# Tuning an antibody Fv against a tRNA-intron lyase

The binder covers a loop-rich surface of a tRNA-intron lyase from TACK group archaea, where exposed phenylalanine and leucine side chains lie among charged ones.

Target sequence: MGEEKVAKAVLLNGEVIVEERDDILLLQNKGDYGTLLSEKQLRLFPEEALYLVEKGRLKIYKGNKELSKLELINYFSEKDPLFWIKYVLYYDLRKRGFIVKEGFSDVTVEYRARKIGENTEFTKYLIIGLREGLKITFAELESIVTRALRSRKTPILAIIDKEGNISYYSVSPLT

Starting Fv: VH: QVQLQESGPGLVKPSQTLSLTCSFSGFSSLTSSYPFGWIRQPSGKGLEWLAYINSDDNKTYNPSLKSRLTISKDTSKNQVSLKITSVTAADTAVYFCARVRQYLFHYWGQGTLVTVSS VL: DIQMTQSTSSLSASVGDRVTITCRASQRIYNQLAWYQQKPGKAVKLLIYYAYEFASGVPSRFSGSGSGTDYTLTISSLQQEDFATYFCQQYTGGTFTFGQGTKLEIK

This is the structural model for those sequences.
């Protein structure tokens, strides 16, 4: 490991918040992590936060206590039964060189994404995660595709097997 | 299908406590706790956020009204409640509950009118 | 507190017109801005979040733009059902403030 700083965050009111200006800048500049709440507060969503902890780039504190990876997994999974499948997909997307932002759906595993190095803040992909063997209706698929196209995004289905391997499929209507 | 419905007293006398309830349904059974908010709109005026309760039961209130507001959530009854103490005619409004996600009012109820009048 | 200003309280337009509604924040809000549509007797509808992203079921004629403190909702070809009041809202910093609203009326 080089001499890279490890950013610090606090778990505050159920959210992971980075408060040091240099840490905020580091996370924004190296991977476009988080959403600014102010010049002095950056919010990280759960799978993003765990990813950074796993990569040795972040430590998360509740009060004065640093939370372990296991404590974080347990905390996030208690709040979201889909947390682990979300993390598996998030990790794979980051490994593949995507900038990954939260989706808007409650009922599906969903991310907005763009590739690292693109000269835009706009996400270009809507990534929808499904466990292998899960049934989806035609109406549900059509709704997903319609949402993506109406926001000028490419819809991508990500099929996640029991071993955590992920297959990606582009979905489009015939014109 | 997500549904929210506000219920309230319709008419409240000044100085009394206004109690509102929001019943919700159609949410995913995989998630037992959701953030909610309350917003109001006086007749012919804009929207005013009142209160927010997150999935960890942490509460945030509009600072100008904080001393008079209490938000609570009862997930066993699928209900979110708001109380406003010491009401005046200025509290006459349509009151909305909304499901919050990523700090957005994603789904709104139809609203319930509350009139404060002697 | 972050103040949200919609300088135009009322706009008159005809079906087919391109309409632009503006919203200004008192400080930077980092694209944490939403647009809502309100019609009498109906539930308020989220249209746009994160300044330019579409909520579910929003017609493609709606778009959002802007950054920093200045944000815009555009309706590219106005339809009869689009006559309503439009609110911007910031969701930065754990509080929520709305603009005053812009009522879009038939000319």
């Amino acid at each position: 490991m080089g001499e890279e700083k490890v950013a610090k965050a606090v778990l505050l009111n159920g959210e992971v918040i980075v408060e040091e200006r240099d840490d905020i800048l580091l996370l924004q500049n190296k991977g476009d992590y988080g959403t600014l709440l102010s010049e002095k507060q950056l919010r990280l969503f759960p799978e993003e936060a765990l990813y950074l902890v796993e990569k040795g780039r972040l430590k998360i504190y509740k009060g004065n206590k640093e939370l372990s990876k296991l404590e974080l997994i347990n905390y996030f999974s208690e709040k979201d039964p889909l947390f682990w499948i979300k993390y598996v997909l998030y990790y794979d997307l980051r490994k593949r060189g995507f900038i990954v932002k939260e989706g808007f759906s409650d009922v599906t595993v969903e991310y907005r994404a763009r590739k690292i190095g693109e000269n835009t803040e706009f996400t270009k992909y809507l990534i929808i995660g499904l466990r292998e063997g899960l049934k989806i209706t035609f109406a549900e698929l059509e709704s997903i595709v319609t949402r993506a196209l109406r926001s000028r995004k490419t819809p991508i289905l990500a099929i996640i097997d029991k071993e955590g391997n992920i297959s990606y499929y582009s979905v489009s209507p015939l014109t | 299908q997500v549904q929210l419905q506000e219920s309230g007293p319709g008419l409240v006398k000044p100085s009394q406590t206004l109690s509102l309830t929001c019943s919700f349904s159609g949410f995913s059974s995989l998630t037992s706790s959701y953030p909610f908010g309350w917003i109001r709109q006086p007749s012919g005026k804009g929207l005013e956020w009142l209160a927010y309760i997150n999935s960890d039961d942490n509460k945030t209130y509009n600072p100008s009204l904080k001393s008079r507001l209490t938000i609570s959530k009862d997930t066993s009854k699928n209900q979110v409640s708001l109380k406003i103490t010491s009401v005046t005619a200025a509290d006459t409004a349509v009151y909305f509950c909304a499901r919050v996600r990523q700090y957005l009012f994603h789904y709104w109820g139809q609203g319930t009118l509350v009139t404060v009048s002697s | 507190d972050i103040q949200m200003t919609q300088s135009t309280s009322s706009l008159s337009a005809s079906v087919g017109d391109r309409v632009t509604i503006t919203c200004r924040a008192s400080q930077r809000i980092y694209n944490q801005l939403a647009w809502y549509q309100q019609k009498p007797g109906k539930a308020v509808k989220l249209l746009i979040y994160y300044a330019y992203e579409f909520a579910s079921g929003v017609p493609s004629r709606f778009s959002g733009s802007g950054s920093g403190t200045d944000y815009t909702l555009t309706i590219s070809s106005l339809q009869q059902e689009d006559f309503a009041t439009y609110f911007c809202q910031q969701y930065t910093g754990g509080t929520f403030t709305f603009g005053q609203g812009t009522k879009l009326e038939i000319k």

Numbering is sequential along each chain. Binder residues are marked VH or VL, and unmarked residues belong to the target. All structures and binding outcomes here come from computation, not measurement.

## 1. What does VH Y34L/R101K do?

Result: The pair is predicted to be neutral. In CDR-H3, VH Lys101 keeps the arginine's contact with Phe104 and salt bridge to Asp106, and adds a hydrogen bond to the Ser105 backbone. VH Leu34 gives up only a glancing contact with Asp106.

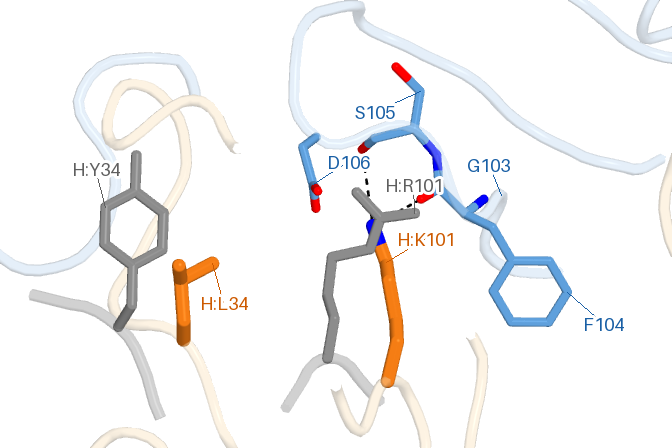
VH Y34L/R101K near Phe104, Ser105 and Asp106, with old side chains gray, new ones orange and target residues blue. Here and below, any dashes link polar atoms that lie close in one sampled model; the description keeps to bonds found in a majority of the models.

## 2. How does VL R28A/F54V fare?

Result: Predicted affinity decreases. In CDR-L2, VL Phe54 lies against Arg150 and Ser151, whereas valine offers only a backbone hydrogen bond to Ser151. VH Asp56 also loses its bond to Tyr75. VL position 28 makes no lasting contact either way, so the missing ring is the likelier cause.

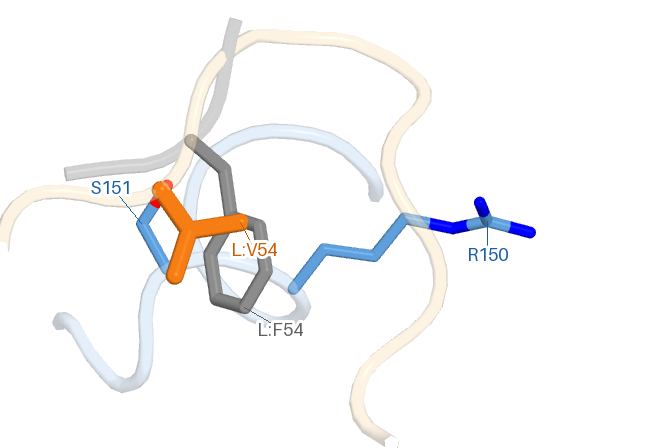
VL F54V beside Arg150 and Ser151.

## 3. What about VH H106W with VL F54D?

Result: This mutant is far inferior by the score and cannot be reliably placed on the target. It enlarges VH His106, next to Phe104, and replaces the VL Phe54 ring with a charge. Either could be responsible.

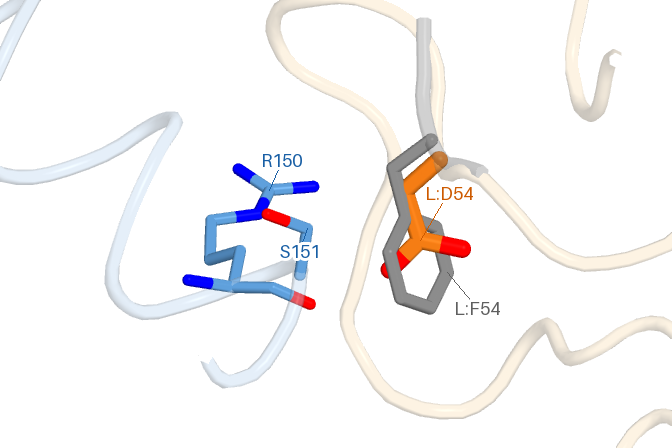
VL F54D, laid onto the earlier design's pose, near Arg150 and Ser151.

## 4. What follows from VL E53W/G93M?

Result: Predicted affinity decreases sharply, leaving no dependable binding mode. VL Glu53 forms salt bridges with Arg112 and Lys153 and a hydrogen bond with Thr123. Tryptophan cannot supply that charge, though added bulk at VL position 93, near Leu37, may also matter.

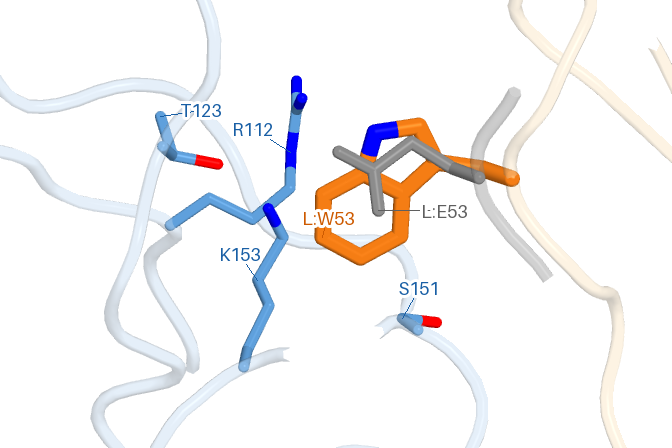
VL E53W among Arg112, Thr123 and Lys153.

## 5. How does VH L30M with VL Y49H compare?

Result: The mutant is predicted to bind more weakly. VH Met30 reaches Leu82, and the framework residue VL His49 still meets Phe104. Histidine may cover that ring less well than tyrosine, but the contacts give no clear explanation.

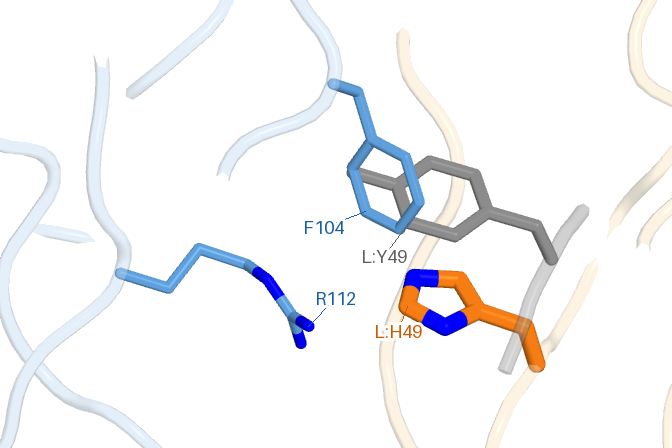
VL Y49H beside Phe104 and Arg112.

## 6. What does VL F54L do?

Result: This mutation is predicted to be deleterious. Leucine retains the contact with Ser151 but loses Arg150. Hydrophobicity alone seems insufficient here, and a flat ring may fit this helix better.

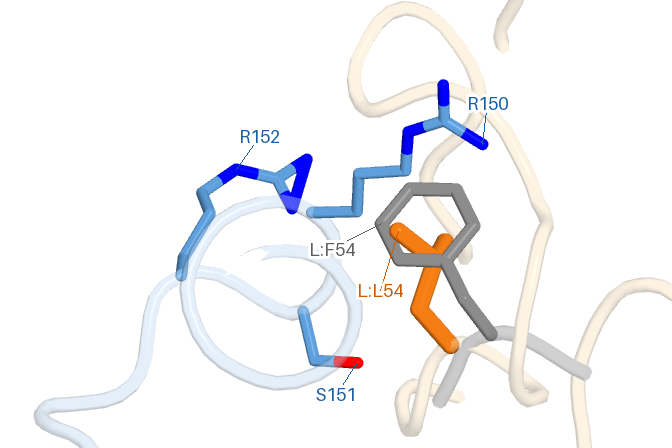
VL F54L near Arg150 and Ser151.

## 7. How does VL Y30R fare?

Result: Predicted affinity decreases. In CDR-L1, tyrosine rests on Leu36 and Ser38, while arginine keeps only Leu36. VH Tyr103 gains a contact with Leu37, but a long, charged side chain may suit this leucine patch poorly.

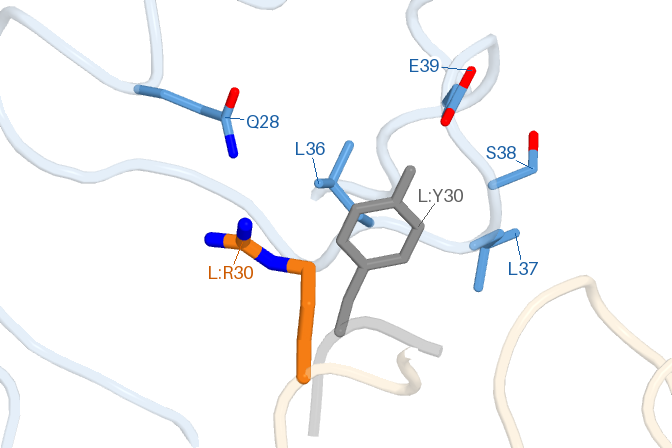
VL Y30R beside Leu36, Leu37 and Ser38.

## 8. What about VH H106L with VL T92F?

Result: Predicted affinity is essentially unchanged. In CDR-L3, VL Phe92 spans Leu36 to Glu39, where threonine meets only Leu37. However, VH Leu106 loses Phe104 and VL Tyr30 loses Ser38, so gains and losses may cancel.

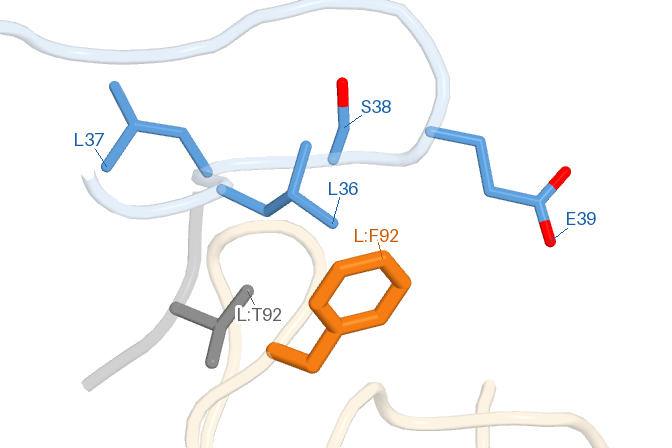
VL T92F along Leu36 to Glu39.

## 9. What follows from VH R101K with VL A55L?

Result: The mutant is predicted to bind more tightly and becomes the best design so far, carrying both mutations forward. VL Leu55 reaches Phe104, which alanine does not. VH Lys101 again keeps Phe104 and Asp106 while adding the Ser105 backbone bond, and VH Tyr34 gains a hydrogen bond to Asp106.

Since the lysine also appears in the neutral first mutant, fuller burial of Phe104 is a plausible reason, but neither mutation is tested alone.

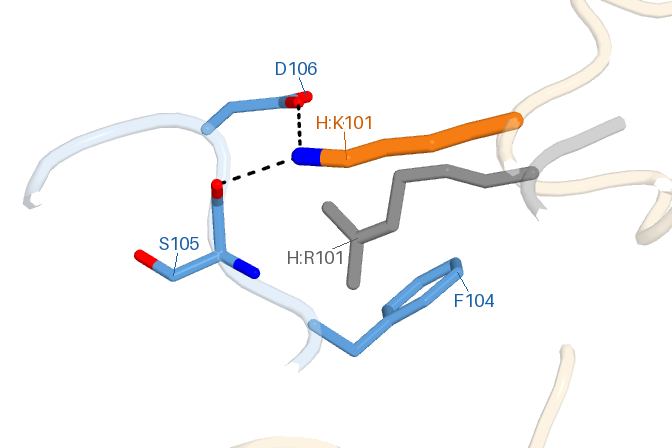
VH R101K beside Phe104, Ser105 and Asp106.

## 10. How does VH L104Y with VL T92K compare?

Result: It is far inferior by the score to the best design so far, and its placement is uncertain. Tyrosine may crowd target Phe104 where VH Leu104 fits, or lysine may be unwelcome beside Leu37, the partner of VL Thr92.

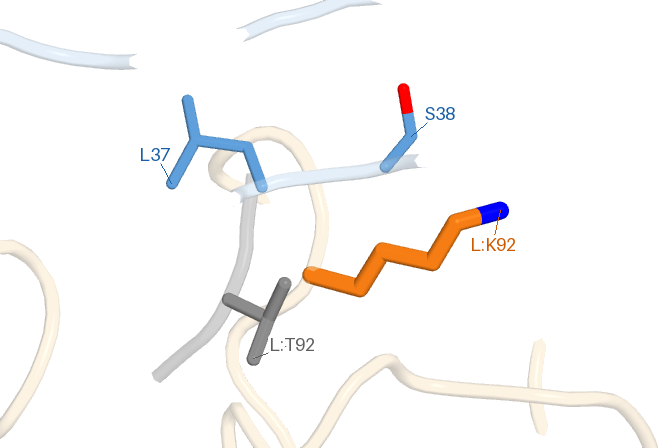
VL T92K near Leu37 and Ser38.

## 11. What does VL G93N do?

Result: The mutation is predicted to be neutral. Asparagine settles against Leu37, which glycine only grazes, while VH Tyr34 loses its bond to Asp106. The extra contact brings no evident net gain.

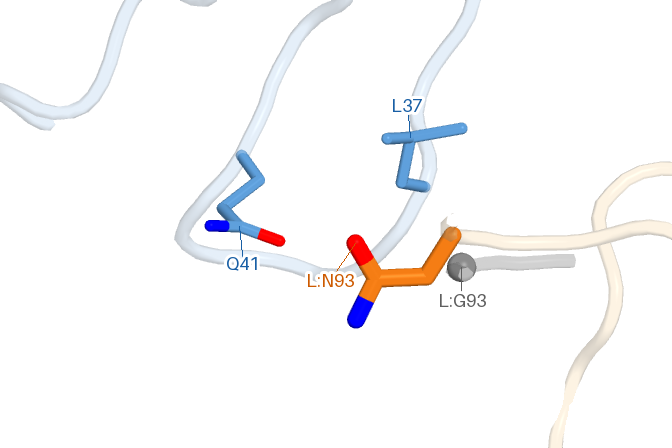
VL G93N near Leu37 and Gln41.

## 12. What about VH T31L/K101H?

Result: Predicted affinity holds about steady. VH His101 lies against Phe104 and Asp106 without the lysine's salt bridge or Ser105 bond, suggesting that those are dispensable. VH position 31 stays clear of the target, while VH Leu30 loses Leu82 and VH Tyr34 loses its Asp106 bond.

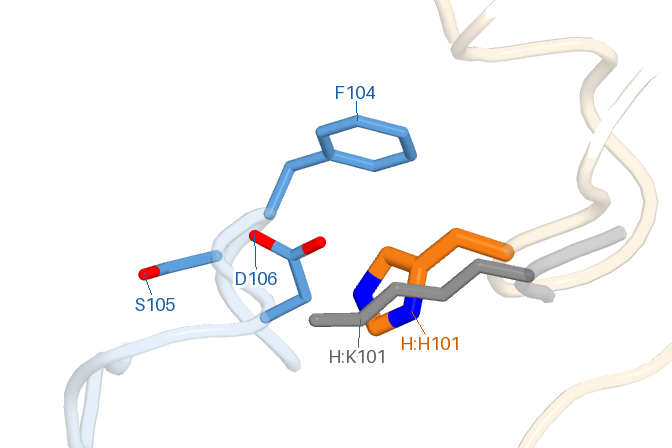
VH K101H beside Phe104, Ser105 and Asp106.

## 13. How does VH T31F/Y103N fare?

Result: By the score, it is about level with the best design so far. VH Asn103 preserves the tyrosine's hydrogen bond to Glu15 but not its packing against Glu15 and Arg43, so the bond may matter more than the ring. VH Phe31 finds no partner. Among other shifts, VH Ser55 gains a bond to Lys79, which could offset losses.

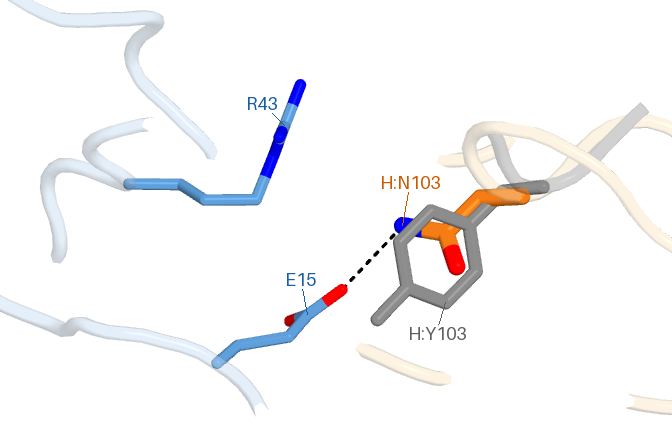
VH Y103N near Glu15 and Arg43.

## 14. What follows from VL G93D?

Result: Predicted binding hardly changes. Aspartate, like glycine, only brushes Leu37, so this position seems peripheral enough to tolerate a charge.

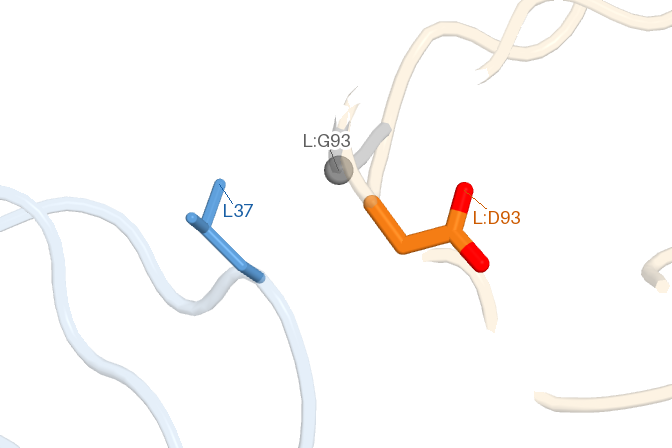
VL G93D beside Leu37.

## 15. How does VL Y30T compare?

Result: It is predicted to be neutral. Threonine keeps Leu36 but gives up Leu37 and Ser38, while VH Tyr103 and VL Tyr91 pick up Leu37. The ring thus appears optional, and arginine's earlier penalty may reflect its charge or length, although the parent designs differ.

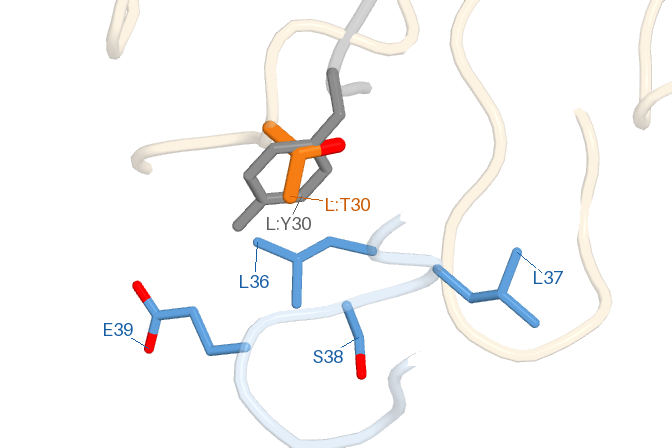
VL Y30T along Leu36 to Glu39.

## 16. What does VH Y103E do?

Result: The mutant is predicted to bind far more weakly. Glutamate gains a salt bridge with Arg43 but puts a negative charge beside Glu15. Tyrosine and asparagine both hydrogen-bond to Glu15, so trading that bond for repulsion probably explains the drop.

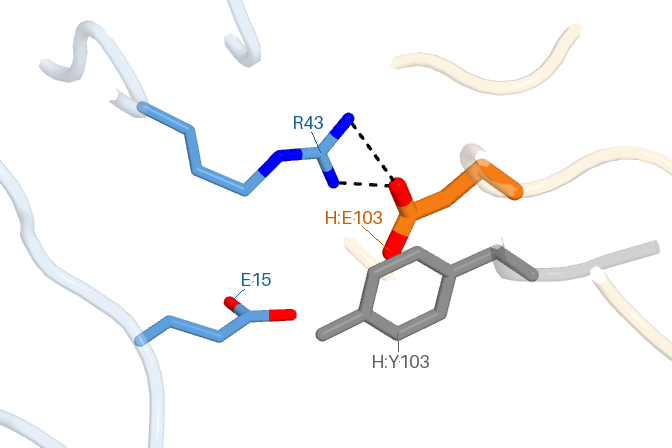
VH Y103E near Glu15 and Arg43.

## 17. How does VH D56W fare?

Result: Predicted affinity increases, and the mutation is kept. In CDR-H2, tryptophan retains a hydrogen bond to Tyr75 and contact with Lys79, and adds packing against Gly14 and Tyr75. Its broad ring apparently outweighs losing both the Lys79 salt bridge and the bond from VH Tyr34 to Asp106.

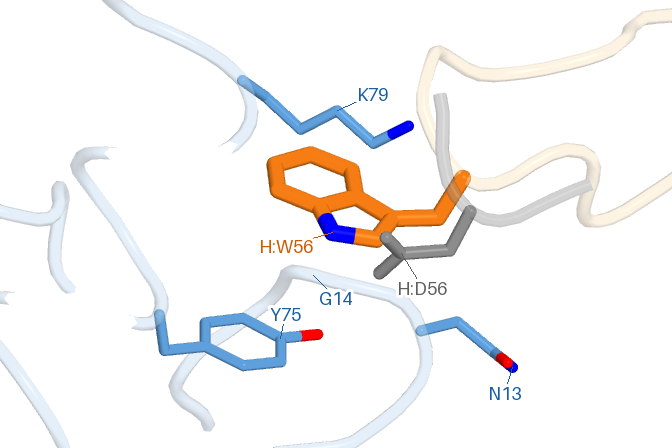
VH D56W among Gly14, Tyr75 and Lys79.

## What does this target want from a binder?

The best design overall combines VH D56W/R101K with VL A55L. It is far superior to the start by the score, and its interface is predicted with moderate confidence.

Final Fv: VH: QVQLQESGPGLVKPSQTLSLTCSFSGFSSLTSSYPFGWIRQPSGKGLEWLAYINSWDNKTYNPSLKSRLTISKDTSKNQVSLKITSVTAADTAVYFCARVKQYLFHYWGQGTLVTVSS VL: DIQMTQSTSSLSASVGDRVTITCRASQRIYNQLAWYQQKPGKAVKLLIYYAYEFLSGVPSRFSGSGSGTDYTLTISSLQQEDFATYFCQQYTGGTFTFGQGTKLEIK

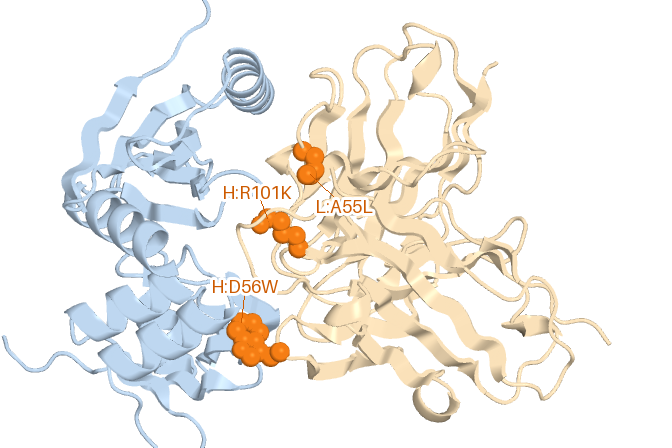
The final complex, with the target pale blue, the binder pale orange and the side chains of VH D56W/R101K and VL A55L as orange spheres.

The predictions favor surrounding target Phe104 with nonpolar and aromatic side chains, here VH Leu104, VH His106, VL Leu46, VL Tyr49 and VL Leu55. They also favor rings at VH 56, against Tyr75 and Lys79, and at VL 54, against Ser151.

Around this core, the favored design matches charges: VL Glu53 pairs with Arg112 and Lys153, and VH Arg99 and VH Lys101 pair with Asp106, though histidine appears tolerable at VH 101. VH 103 seems to need an uncharged hydrogen-bond donor for Glu15. Extra contact near Leu37 shows no clear predicted benefit.

The predictions disfavor glutamate at VH 103, arginine at VL 30 and removing the ring at VL 54. Less certainly, because these mutations come in pairs, they argue against losing the VL Glu53 charge or placing larger rings at VH 104 and VH 106.